Here is our target, a Mor transcription activator domain-containing protein from Muribaculaceae: MKIFEILNIHRELLNRLYASGVRLEDARYIDLYTDYSRMLGEGEKVSYIVVMLSEKYGVSERKVYSLIKRFQ

And here is the starting binder, a nanobody: EVQLQASGGGLVQAGGSLRLSCAASRSLYDLLTFGWYRQAPGKQRELVASIFRGGKEYYPDSVKGRFAISRDNAENTVYLQMNSLKPEDTAVYYCNTYRRSLGRFWGQGTQVTVSS

The predicted pose of the binder on its target:
Amino acid sequence: MKIFEILNIHRELLNRLYASGVRLEDARYIDLYTDYSRMLGEGEKVSYIVVMLSEKYGVSERKVYSLIKRFQ
Amino acid sequence: EVQLQASGGGLVQAGGSLRLSCAASRSLYDLLTFGWYRQAPGKQRELVASIFRGGKEYYPDSVKGRFAISRDNAENTVYLQMNSLKPEDTAVYYCNTYRRSLGRFWGQGTQVTVSS
């Protein structure tokens, strides 16, 4: 399926998401935030969780802290 | 499912050393991390060392410089070298792993007792 066709099919949803301040890139990190919440509930320290997610998702620790703050 | 077999615990004098081993039933390439945790009676379990698939190591300040984690990918085994042991290090030590899906698996514990 071509990129234009995907965007056109979901136009109304995309417009609502943009109006709410959601970025398309945010969808790439839903699983990261789910993992963060799980590890936090298991009693792991935030500093260790950040290292874990940085390693799993291939992003910097600074990026992980930024994503967590954004998704709260 | 991952099976973990921890061993190497025992009684040691303060200032001494021990090496713990944890053998995994699966290739280390399938696993994101190995961690060593400890739990003393009446206390919460705490992480003491972790090694990631890429080789990055993590230590809390309480053991940094005294404990060293390592692995042997050919033997699917992870080691914890514990040096300059103190009575406060007395605990049951558990190895644990996270798969890439963050499915978490624990081994049986091994007792470490440090006498003063």

We number sequentially along each chain, without an antibody numbering scheme. The site is mostly helical, with the target's Y48, V51, M52 and M39 offering hydrophobic surface among the acidic D35, E42, E44, E55 and E61 and the basic R38 and K56. Both chains have a K56, so I will say whose I mean. Every structure and outcome here is computed, with no assay behind it. Each step is compared with the reference, the best design so far.

We begin with L32P+F52L. The binder's L32, in CDR1, rests on the target's M52 and K56, while F52, in CDR2, covers Y48, V51, M52 and E55. With these replacements, the binder is predicted to bind far more loosely. It has no reliable placement, so we can only guess that proline distorts the loop or leucine covers too little.

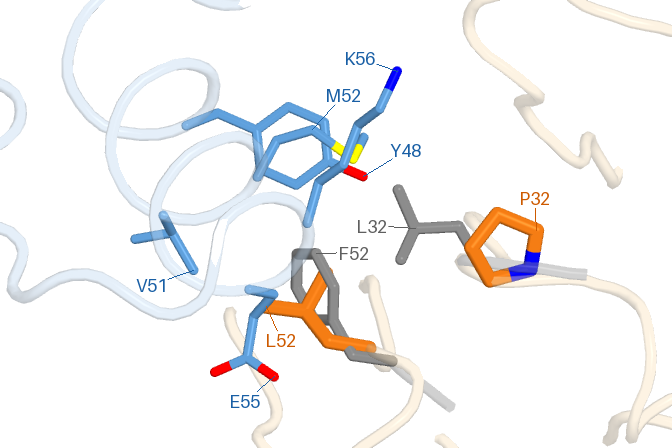
L32P+F52L superposed on the reference pose near target Y48, V51, M52, E55 and K56, with old side chains gray, new ones orange and target residues blue. Each close-up shows one of several predicted models, with close polar atoms joined by dashes; the text goes by what most predictions agree on, which may be fewer bonds.

Next comes Y58F+Y98G+S101G+L102G. In CDR2, Y58 hydrogen-bonds to the target's S47 and touches Y48 and V51. In CDR3, Y98 meets the target's M39 and M52 and hydrogen-bonds to E42 and E44, S101 grazes R38 and K56, and L102 lies against D35, M52 and K56. For predicted binding, this is strongly detrimental. No dependable complex emerges, perhaps because the glycines remove contact surface and loosen the loop.

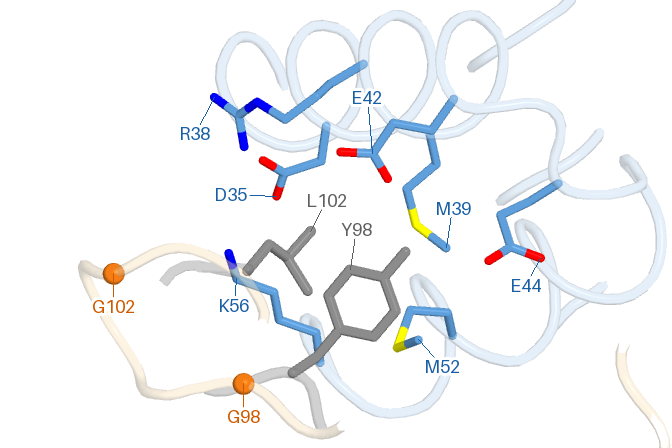
Y98G and L102G superposed on the reference pose, with target D35, R38, M39, E42, E44, M52 and K56.

Now take L32N+S50K+F52S+L102S. The binder's S50 hydrogen-bonds to the target's Y48, and the other three all touch its M52. In silico, affinity falls far below the reference, and the pose is uncertain. Polar groups probably make poor partners for methionine, and lysine may crowd Y48.

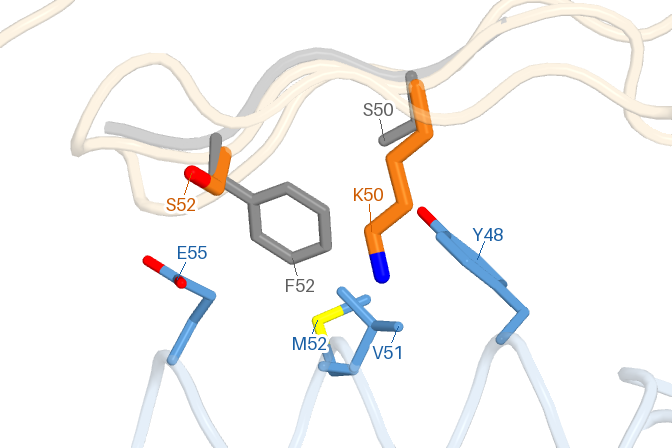
S50K and F52S superposed on the reference pose, with target Y48, V51, M52 and E55.

Y58M+Y98M+R100D+S101W changes both of those tyrosines, the lightly engaged S101, and R100, whose backbone hydrogen-bonds to the target's K56. The computed effect on binding is highly unfavorable. There is no trustworthy pose to inspect, but methionine cannot supply either tyrosine's hydroxyl, which may contribute.

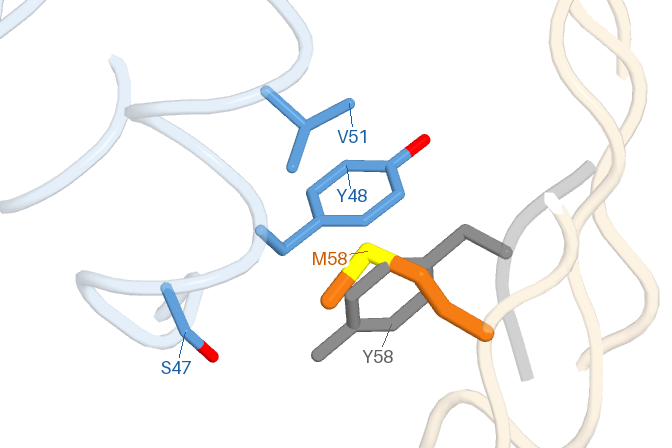
Y58M beside target S47, Y48 and V51.

With F52K+Y58W+Y98I+R100K, we replace the CDR2 rings over the target's Y48 and V51, the tyrosine facing E42 and E44, and the arginine beside its K56. This binder is expected to hold on much more loosely, and its position is unresolved. A charge on the hydrophobic patch is one suspect among several.

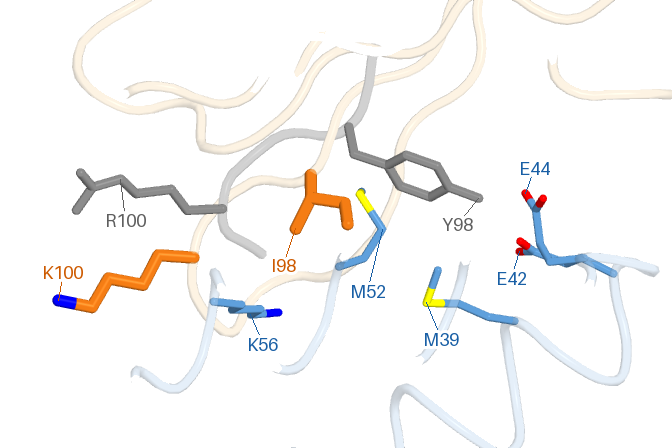
Y98I and R100K with target M39, E42, E44, M52 and K56.

Y98R+L102Y alters the two CDR3 side chains that touch the target's M52. For modelled binding, the pair is detrimental. Again we lack a credible pose. Tyrosine may be too bulky at 102, but we cannot separate the replacements, and the starting design remains the reference.

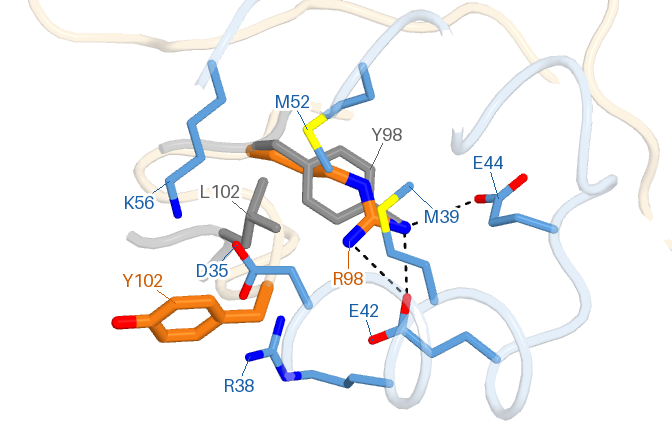
Y98R and L102Y with target D35, R38, M39, E42, E44, M52 and K56.

Consider G54S, at a CDR2 glycine with no persistent target contact. Computed affinity improves over the reference. The serine hydrogen-bonds to the target's E55, and since nothing else is replaced, it earns the credit. A small hydroxyl seems well suited to reach this carboxylate without crowding. We carry S54 forward.

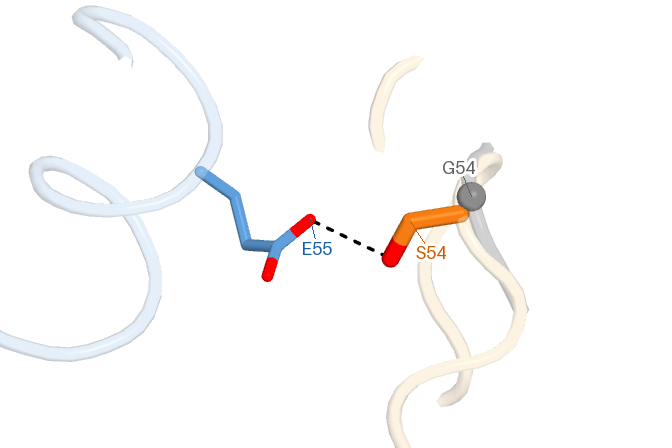
G54S next to target E55.

On that background comes L32F+G103E. The leucine touches the target's M52 and K56, and the CDR3 glycine only brushes R38. The predicted effect on binding is favorable. F32 keeps the leucine's partners and adds E55, while E103 still hardly reaches R38. Elsewhere, the binder's R100 and R104 settle against the target's K56 and E42, respectively. Meanwhile, the binder's K56 loses a salt bridge to E61, and Y98 loses M39 and its hydrogen bond to E42. The broader ring plausibly explains the gain, though it is not tested alone. Both replacements join the reference.

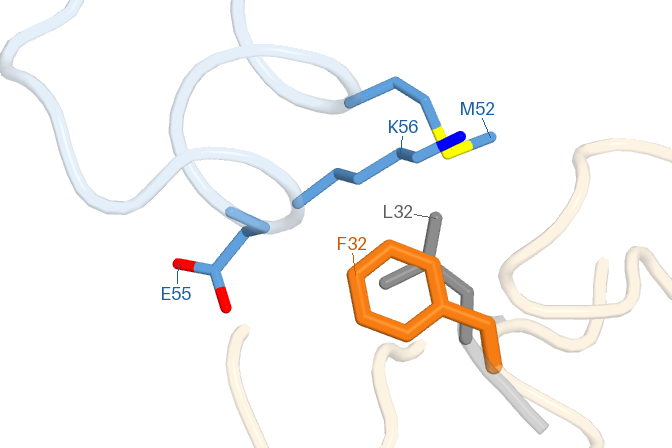
L32F with target M52, E55 and K56.

Then we have T33F+R100H. In CDR1, T33 touches the target's M52, while R100 leans on and hydrogen-bonds to the target's K56. The variant is predicted to bind far more loosely. H100 retains the backbone bond, F33 reaches both Y48 and M52, and the binder's K56 regains E61. But S50 loses its hydrogen bond to Y48, F52 loses contact with that same ring, and Y58 fits less closely against S47. The added bulk at 33 may displace established contacts.

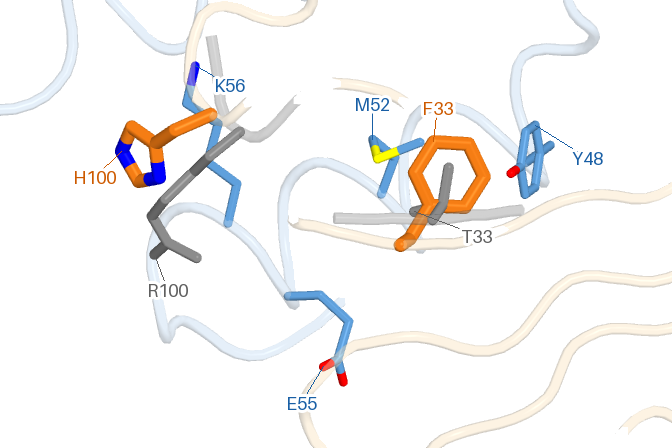
T33F and R100H with target Y48, M52, E55 and K56.

R104Q removes a CDR3 arginine that forms salt bridges with the target's E42 and E44. For predicted binding, it is neutral. Glutamine only skims E42, and the binder's L102 slips off the target's K56. Those bridges apparently add little net benefit, perhaps because water competes for the charges. We keep the reference.

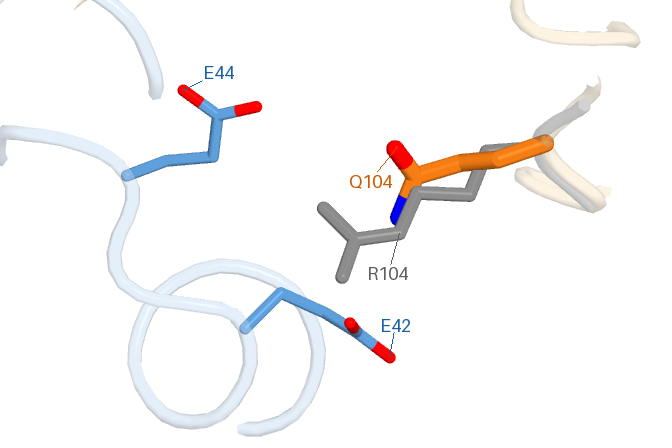
R104Q near target E42 and E44.

In D30E+K56R, the binder's D30 has no lasting contact, and its K56 lies along the target's V51 and E55. In silico, affinity is on par with the reference. E30 stays uninvolved, while R56 keeps the lysine's contacts and adds a salt bridge to E61. That bridge brings no evident gain, so neither replacement is retained.

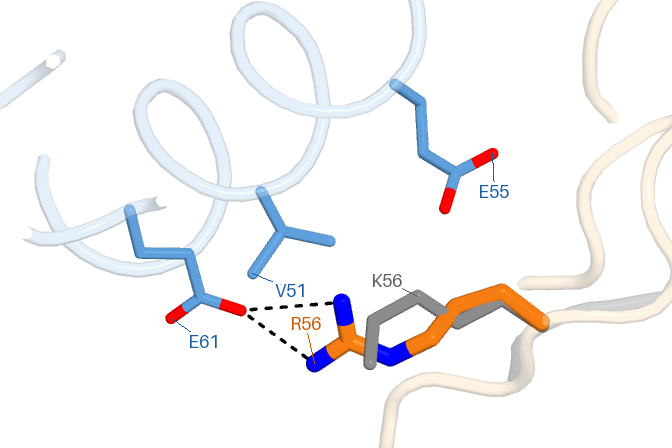
The binder's K56R with target V51, E55 and E61.

R53S shortens a CDR2 residue that makes no regular contact. Its computed effect on binding is neutral. Serine does not engage the target either, consistent with a tolerant position, although R100 no longer leans on the target's K56. The reference stands.

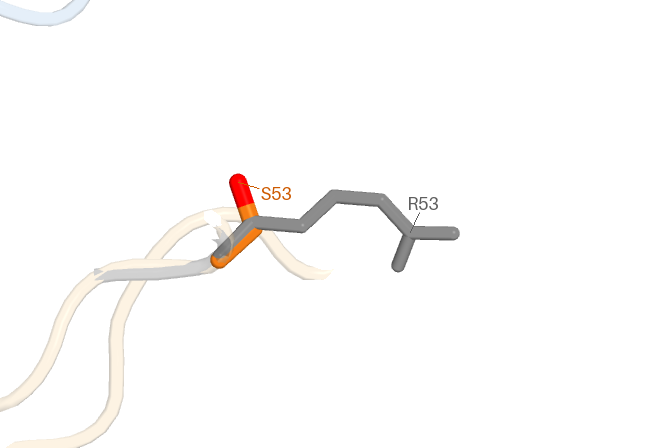
R53S, with no target residue close enough to draw.

R100D reverses the charge of the residue lying against, and hydrogen-bonded to, the target's K56. The binder is predicted to bind about as before. Aspartate loses the other contacts but keeps the bond from its own backbone, which suggests that the main chain matters most here. That also points toward T33F as the earlier problem, though histidine is not tested alone. R100 stays.

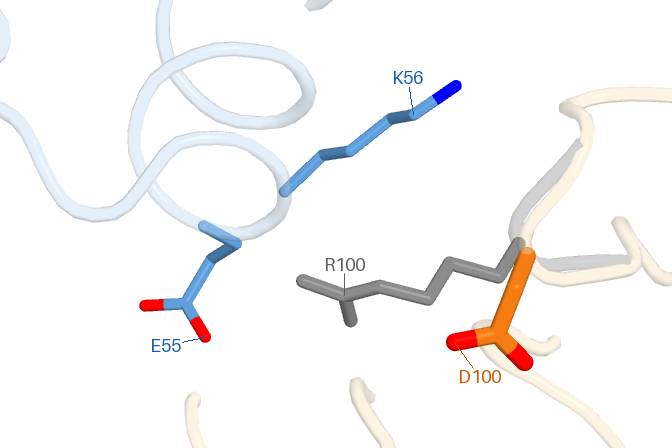
R100D with target E55 and K56.

S50R+F52V+S54T+Y58N rewrites CDR2, where the serines hydrogen-bond to the target's Y48 and E55 and both rings cover Y48 and V51. For modelled binding, this is severely detrimental. No convincing pose forms. Losing both aromatic surfaces is a likely cause, as is crowding by arginine.

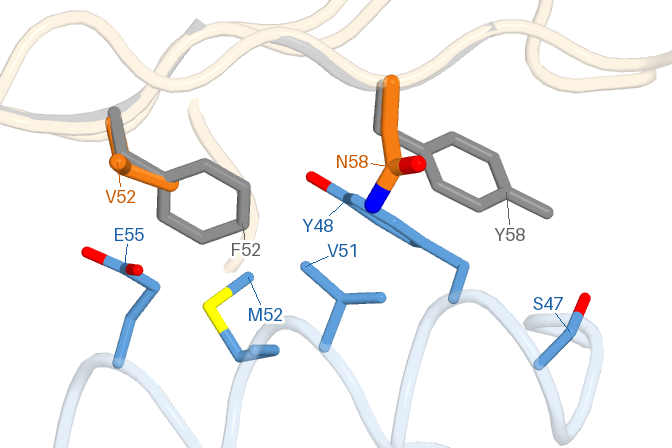
F52V and Y58N superposed on the reference pose, with target S47, Y48, V51, M52 and E55.

Now consider F34M+K56R+Y98R+R104Q. The binder's F34 has no stable target contact, its K56 touches V51 and E55, Y98 touches M52 and hydrogen-bonds to E44, and R104 bridges to E42 and E44. Predicted affinity rises above the reference. R98 now forms the salt bridges to both glutamates, which Q104 gives up. R56 reaches E61, M34 stays out of contact, and L102 leaves the target's K56.

Perhaps position 98 presents a positive charge to this acidic pair better than 104 does, but no variant isolates that. Recall that Y98R fared worse alongside L102Y, with R104 still present, so context appears to matter. All four replacements are carried forward.

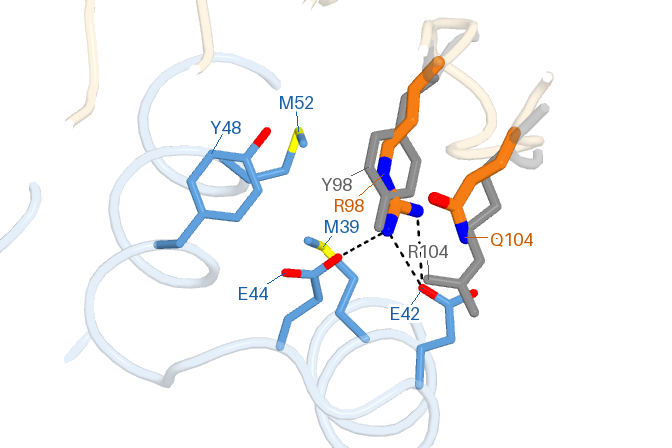
Y98R and R104Q with target M39, E42, E44, Y48 and M52.

S101E+L102P changes two residues whose backbones now hydrogen-bond to the target's R38, with L102 also resting on D35, M39 and M52. The predicted effect on binding is unfavorable. E101 finds no consistent partner, and P102 touches only R38. Although R98 gains contact with M52, R100 loses its backbone bond and packing with the target's K56. Proline lacks an amide hydrogen and restricts the backbone, so it may reshape the loop. The reference is unchanged.

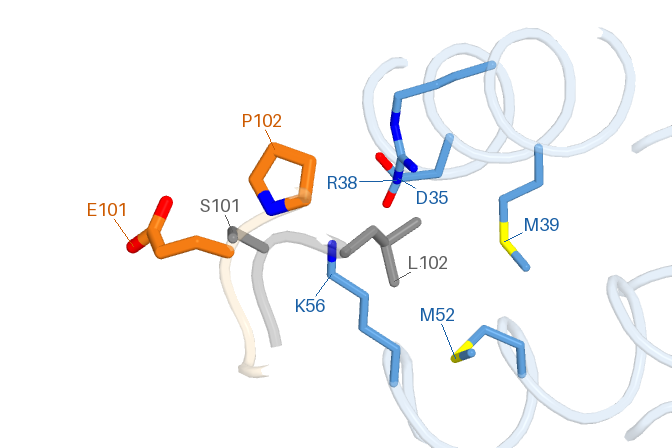
S101E and L102P with target D35, R38, M39, M52 and K56.

The best design overall therefore carries L32F+F34M+G54S+K56R+Y98R+G103E+R104Q. Its predicted binding is far better than at the start, with moderate confidence in the interface.

Here is its sequence: EVQLQASGGGLVQAGGSLRLSCAASRSLYDLFTMGWYRQAPGKQRELVASIFRSGREYYPDSVKGRFAISRDNAENTVYLQMNSLKPEDTAVYYCNTRRRSLEQFWGQGTQVTVSS

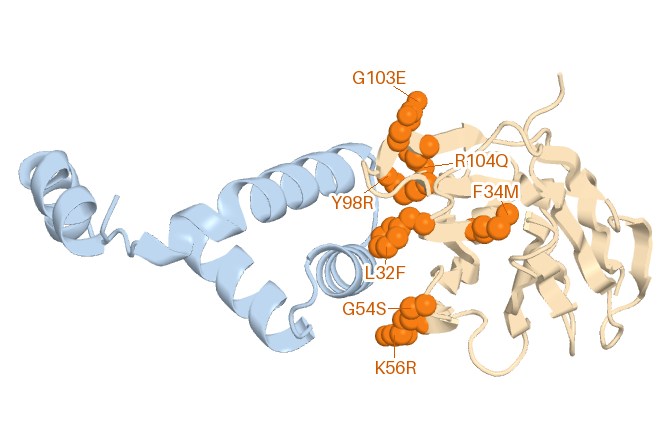
The final complex, with the target pale blue, the binder pale orange and side chains that differ from the start as orange spheres.

So what does this target want? The predictions favor hydrophobic cover over its Y48, V51 and M52, supplied by the binder's F32, F52, Y58 and L102, with framework L47 alongside Y48. They favor compact residues at 33 and 50, and hydroxyls where they can hydrogen-bond: S54 to the target's E55, S50 to Y48, Y58 to S47 and framework Y37 to E44. The best design faces E42 and E44 with R98, and holds the target's R38 and K56 through the backbone of residues 100 to 102. Positions 30, 53, 100 and 104 tolerate the replacements found in neutral steps, and a salt bridge need not pay off.

The predictions argue against bulk at 33 or 50, stripping the CDR2 rings, and proline or glycine at 102. Those warnings come from combined replacements, so they are firmer for the region than for any single residue.